Engineer: Our target is a 3'-5' exonuclease from Desulfobulbaceae: MQLPLSSETVIVLDFETTGMSPDHGDRPIEVGAVRIEGAMIVDRFQQLMNPGFTISRFIESLTGISNDLVAEAPDCETVMTRFADWIGDAPLVAHNAGFDSRFLDAELAALGRQRTNPMACSMLAARRLLPEAANHKLATLVRHCGIRSGTFHRALADAEMTGHLWIAMTDLLKSRHGLLAAPFPLMQELSRMGRARVGRHLQAVARQQRAATLPTGNPSWFR

The starting design is a 93-residue minibinder: MTFVEILQENAQDVLNEYVQDDLDAKDLAENIFDNVQNNLLKFGGYSDDTPNSYVKVEAEYEDEGDKTYYTFKVSFIYEGEWYSFILKAIKHH

Structure prediction before any mutation:
Amino acid sequence: MQLPLSSETVIVLDFETTGMSPDHGDRPIEVGAVRIEGAMIVDRFQQLMNPGFTISRFIESLTGISNDLVAEAPDCETVMTRFADWIGDAPLVAHNAGFDSRFLDAELAALGRQRTNPMACSMLAARRLLPEAANHKLATLVRHCGIRSGTFHRALADAEMTGHLWIAMTDLLKSRHGLLAAPFPLMQELSRMGRARVGRHLQAVARQQRAATLPTGNPSWFR
Amino acid sequence: MTFVEILQENAQDVLNEYVQDDLDAKDLAENIFDNVQNNLLKFGGYSDDTPNSYVKVEAEYEDEGDKTYYTFKVSFIYEGEWYSFILKAIKHH
């Protein structure tokens, strides 16, 4: 596995939705996302969207997003076109990514597009890198890492906290495990790896990275 | 579809996504647990202060030739009542 360039872009996203299943008619009503470059959040995307139907009182109460707010928002097709262009081909991250990926995939399919972005779950990555946390709910992990919670729009606030968690985990790979770089493919691999293998694997990766920086060959000017 | 049926469908999708990875039954059960708990937190009326004890995942498996057959029983509380469902998957070696 090659070391990536230091300018790697990663996008962390969160959806608020009308329910759990795009296959059964649920749609997003808010998207929030942050763009991470060089271990810093450098850009943000936030948009309410109109799912094309009245949302239940339960969803209004749960999300704090009213029918009046969604009625005035652009439709899902408009917002998701803008969002698809904004994310480009960048790697994607979400907390409980199986949930968000299904909604992203369904909305892209409605635009005639297929998601080609690789995607990773910050919850499962945290299960490998932060097994000592009390649990792996986002709020618990944020407190565990000492990440300050702010007041934002619902989806953007969660995306920003997840973004800071992702940055903290990549820093942990460097500080605790001696890695020179923590590229997205490694993070994705860790999220899919059995917890018992993580320590040994990271030792091997650290050795590989250090070996890749060593000089090769001797000066030939004595010959 | 009911809330419980959709919850089961989402959990089955997670199992299917990870079952071919180099994960044991415990790791797969944890992935299922995290999915179910997070969906209950988001849509099931729980808060971040709720203890984890409202979800339980029990795993069984059988190796047969070049395959492993997994069965997971998921049990949880929703609206004050216990529910359960079964997830199944096959890992090919």

How does it sit?

Analyst: All structures and binding effects here are computed predictions, not laboratory measurements. Two binder helices and their neighbouring loops make the contacts. Binder F3, I6, L7, N39 and F43 gather around target M20, while binder acids pair with target R127, R192 and R197. The loop after helix 2 meets target K137.

Engineer: Binder E17 in helix 1 forms a salt bridge with target R192, and N31 in helix 2 rests against target L124. Is E17S with N31S predicted to strengthen or weaken binding?

Analyst: Neither; predicted binding stays about the same, so the start remains the incumbent. S17 hydrogen-bonds to target R192 through backbone, and S31 only grazes target L124. That salt bridge appears dispensable.

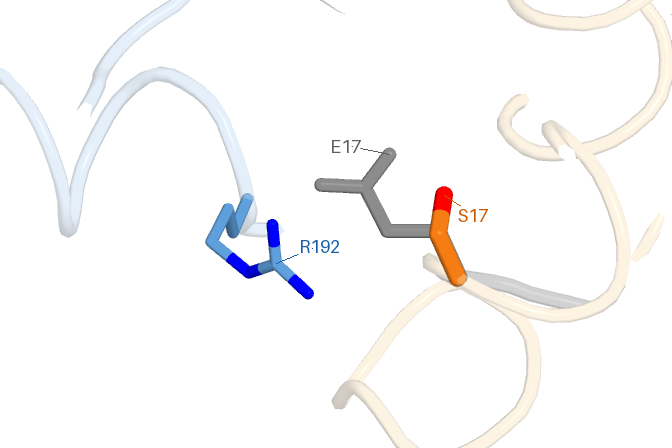
E17S beside target R192, with the old side chain gray, the new one orange and target residues blue. Only one of the repeated predictions is pictured each time, with dashes for its possible hydrogen bonds; the text follows the consensus of the predictions, so the two can differ.

Engineer: Binder H92 in strand 3 has no lasting target contact. Is H92D expected to keep, gain or lose binding?

Analyst: Likely to keep it. The aspartate finds no partner either, and the change is set aside.

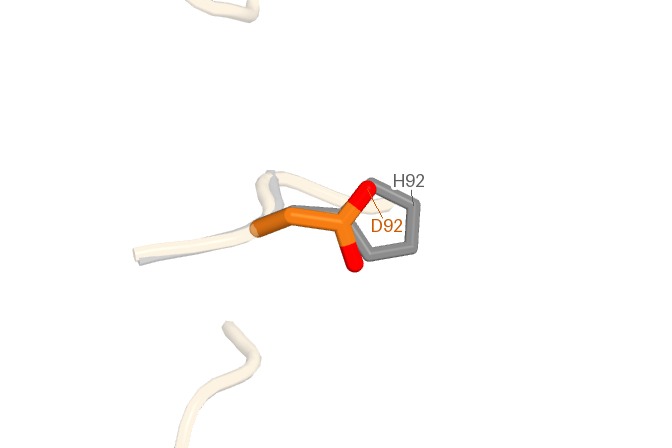
H92D, with no target residue near enough to draw.

Engineer: Binder loop residue L23 lies against target R192 and M193, and N31 against target L124. Would swapping the incumbent for the L23D, N31Y variant improve our hit?

Analyst: No, a large predicted setback. The variant has no reliable placement, so its contacts cannot explain why. Losing the leucine's hydrophobic packing may matter, but neither change is isolated.

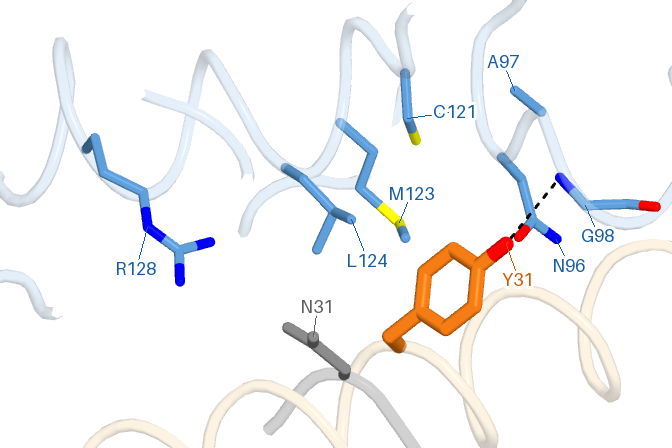
N31Y amid target residues including N96, M123, L124 and R128.

Engineer: Binder N39 in helix 2 touches target M20. Up, down or flat: how does N39Y affect predicted binding?

Analyst: Up, making this the incumbent. Y39 keeps target M20 and adds target F99, so its ring probably covers that hydrophobic patch better than a small amide. Elsewhere, binder K42 loses a hydrogen bond to the backbone of target F15, while target R195 pairs with binder E30 and comes near the like-charged binder K26.

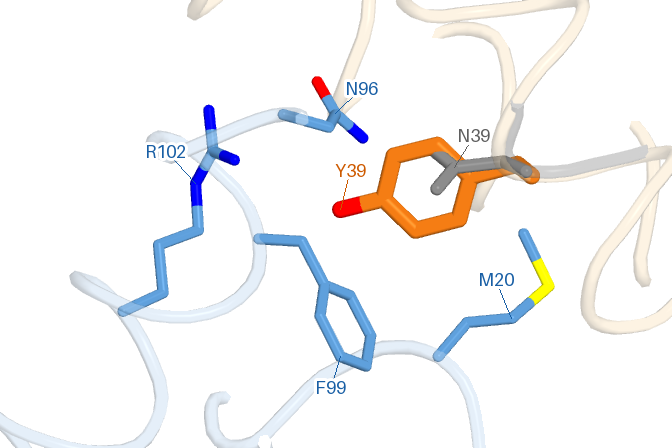
N39Y with target M20, N96, F99 and R102.

Engineer: Binder F3 in helix 1 contacts target M20, and loop residue D21 packs and pairs with target R192. Does F3V with D21Q bind more poorly than the incumbent, as my colleague thinks?

Analyst: Yes, the prediction agrees. Both new residues keep their packing partners, but Q21 loses the salt bridge. Binder L7 also leaves target M20, and binder E17 loses a backbone hydrogen bond with target R192. The lost charge, the smaller hydrophobe or both could be responsible.

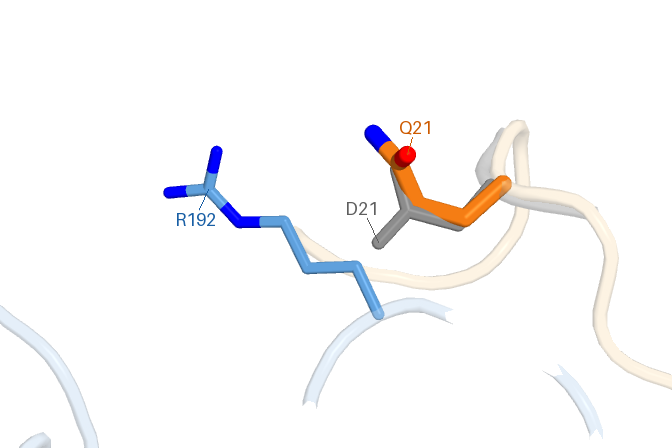
D21Q beside target R192.

Engineer: Binder E9 in helix 1 hydrogen-bonds to target H24, and N35 in helix 2 brushes target N96. Is the E9T, N35S variant tighter or looser?

Analyst: Neither; modelled affinity roughly matches the incumbent, which stays. T9 loses steady contact, S35 skims target N96 and M123, and binder N10 settles against target R102. The lost hydrogen bond seems to count for little.

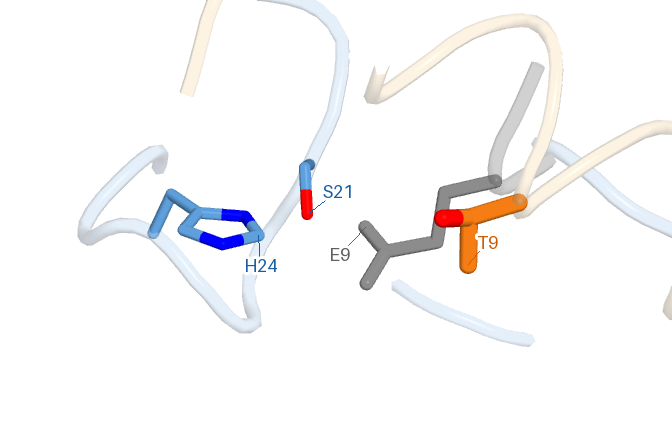
E9T near target S21 and H24.

Engineer: Binder loop residue N52 hydrogen-bonds to target K137. Is N52D predicted to strengthen or weaken binding? Before that, take D34Q with F43V in helix 2. Binder D34 touches target M123 and pairs with target R127, while F43 nestles among target G19, M20, I59, L62 and F99.

Analyst: That pair is predicted to weaken binding greatly. Q34 keeps target M123 but loses the salt bridge, and V43 reaches only target G19 and M20. Valine is probably too short for this hydrophobic pocket, though the lost charge may share the blame.

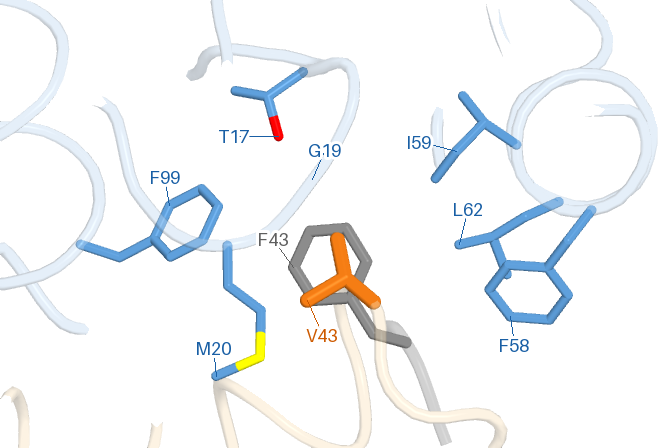
F43V among target residues including G19, M20, I59, L62 and F99.

Engineer: And is N52D, beside target K137, expected to keep, gain or lose binding?

Analyst: Likely to keep it, so the incumbent stands. The hydrogen bond becomes a salt bridge, whose attraction may be offset by the cost of drawing charges out of water.

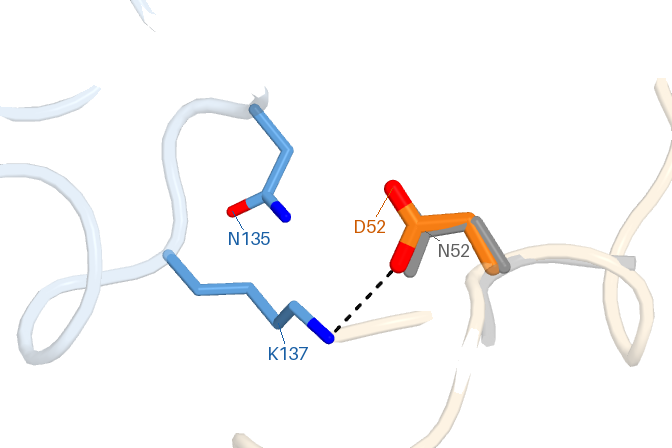
N52D with target N135 and K137.

Engineer: Binder N38 in helix 2 leans on target N96, and loop residue T50 has a backbone hydrogen bond to target K137. Would adopting N38L with T50E improve our hit?

Analyst: No, it is predicted to be a lateral move. L38 adds target F99 without evident benefit. E50 keeps the backbone bond, which presumably depends little on the side chain.

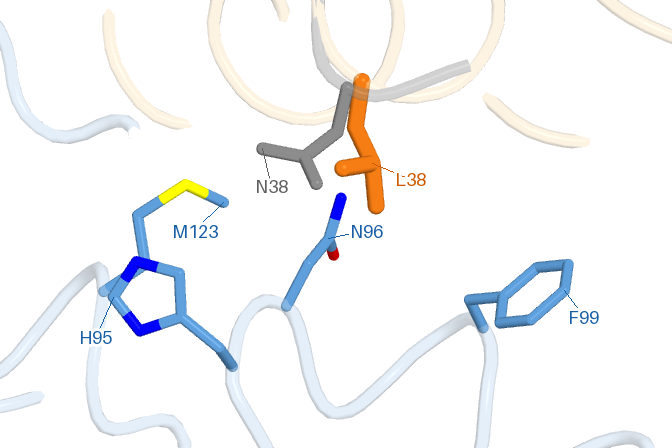
N38L with target H95, N96, F99 and M123.

Engineer: In the binder's loops, Y54 grazes target K137 and G65 has no stable contact. Up, down or flat for Y54P with G65D?

Analyst: Flat in the prediction, so neither is kept. Neither new residue engages the target, and binder D48 loses a backbone hydrogen bond to target K137. Both positions look peripheral.

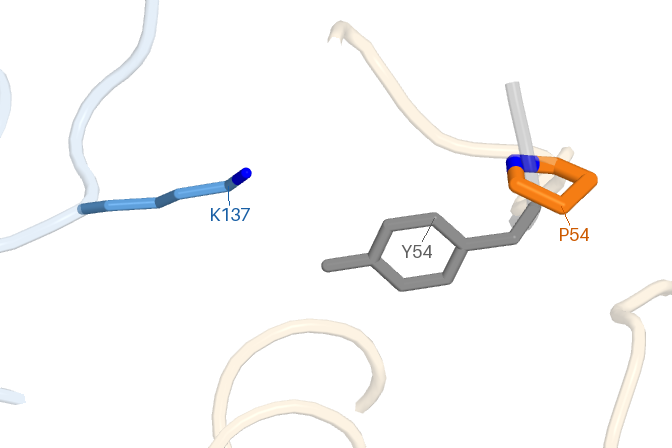
Y54P near target K137.

Engineer: Binder loop residue D22 pairs with target R197 and shares a backbone hydrogen bond with target G194, which D27 in helix 2 also touches. My colleague expects D22H with D27R to bind more poorly. Is that so?

Analyst: Yes, predicted binding is far poorer. H22 loses both bonds and merely brushes target R192 and G194, while R27 skims target R128, G194 and R195. Removing two acids and adding a positive charge probably suits this arginine-rich surface badly.

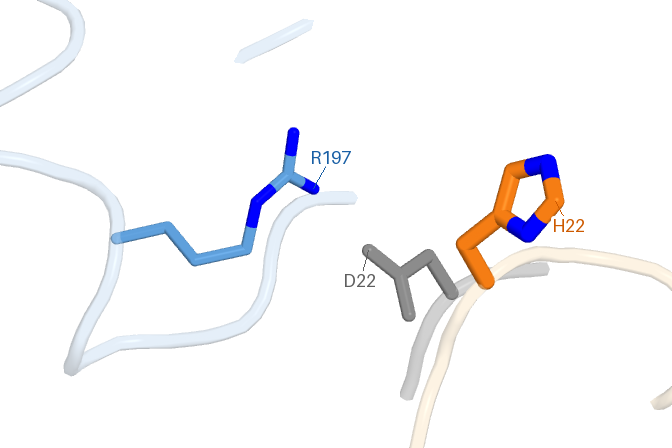
D22H beside target R197.

Engineer: In helix 2, binder N38 contacts target N96 and K42 contacts target F99. Is the N38H, K42I variant tighter or looser?

Analyst: Neither; computed affinity is comparable, and the incumbent holds. H38 retains target N96, while I42 trades target F99 for faint contact with target F58 and L62. Neither original side chain seems essential.

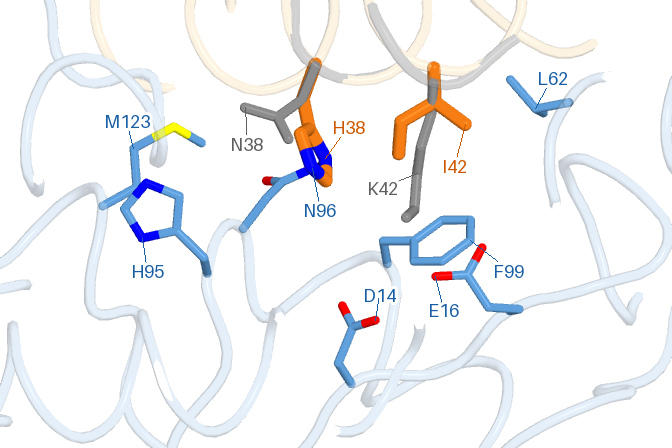
N38H and K42I with target residues including L62, N96 and F99.

Engineer: Binder E30 in helix 2 pairs with target R127 and R195, and N31 touches target L124. Is E30D with N31F predicted to strengthen or weaken binding?

Analyst: Predicted to strengthen it, so both join N39Y in the incumbent. D30 keeps only the target R127 pairing, and binder D24 now pairs with target R195. F31 spreads across target L124, R127 and R128. A ring lying on leucine and the arginines' hydrocarbon stems plausibly helps, although E30D may contribute.

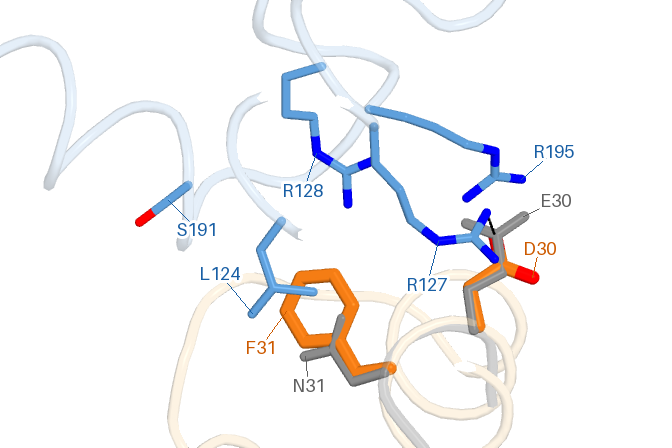
N31F and E30D with target L124, R127, R128, S191 and R195.

Engineer: Binder N10 in helix 1 now lightly touches target M20 and R102, and K26 in helix 2 lies against target R195. Is N10L with K26E expected to keep, gain or lose binding?

Analyst: Likely to gain, and both are carried forward. L10 packs against target M20 and R102, and E26 replaces a like-charge encounter with a salt bridge to target R195. Either better packing or better charge matching could explain it.

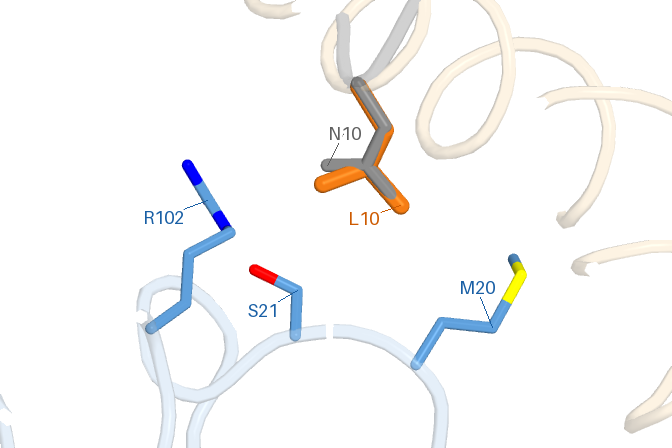
N10L with target M20, S21 and R102.

Engineer: Binder D22 both packs and pairs with target R197. Would swapping the incumbent for the D22V variant improve our hit?

Analyst: No, a predicted setback. V22 still touches target R197 but cannot form the salt bridge. Binder D24 and D27 also lose pairings with target R195 and R128, respectively, though binder D30 gains one with target R195. The aspartate probably helps anchor this acidic stretch.

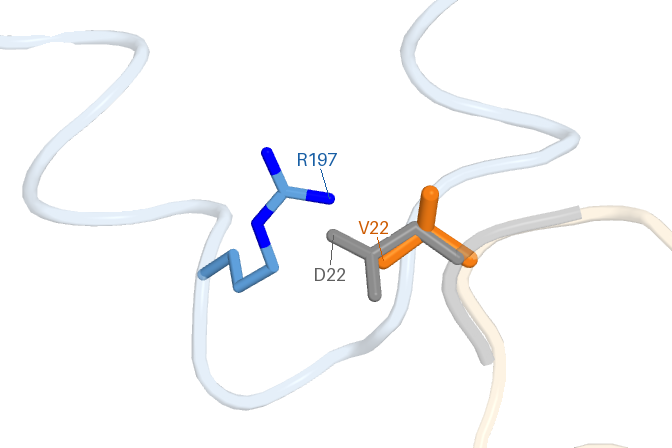
D22V beside target R197.

Engineer: Which design comes out best overall?

Analyst: The one carrying N10L, K26E, E30D, N31F and N39Y, predicted to bind far better than the start, with a confidently modelled interface: MTFVEILQELAQDVLNEYVQDDLDAEDLADFIFDNVQNYLLKFGGYSDDTPNSYVKVEAEYEDEGDKTYYTFKVSFIYEGEWYSFILKAIKHH

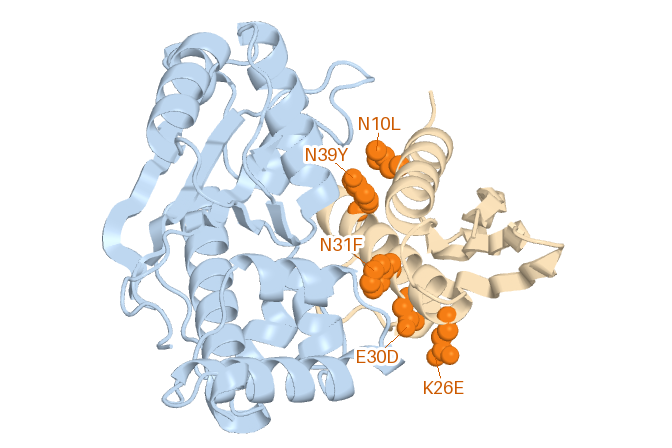
The final complex, with the target pale blue, the binder pale orange and side chains that differ from the start as orange spheres.

Engineer: What does this target want from a binder?

Analyst: The predictions favor hydrophobic cover around target M20 and F99, from binder L10, Y39 and F43, and a ring against target L124, from binder F31. They also favor acids at binder positions 21, 22, 24, 26, 27, 30 and 34, facing the target's arginines. Only Y39 and D22 are supported by single changes; the rest rely on paired changes or contacts alone.

They disfavor removing the charge at position 22 and, with less certain attribution, shrinking F3 or F43, neutralizing D21 or D34, making L23 acidic or putting arginine at 27. Not every ring is assured at 31, since tyrosine appears only in a variant that fares far worse. An extra contact at 38 or a salt bridge at 52 brings no clear predicted gain.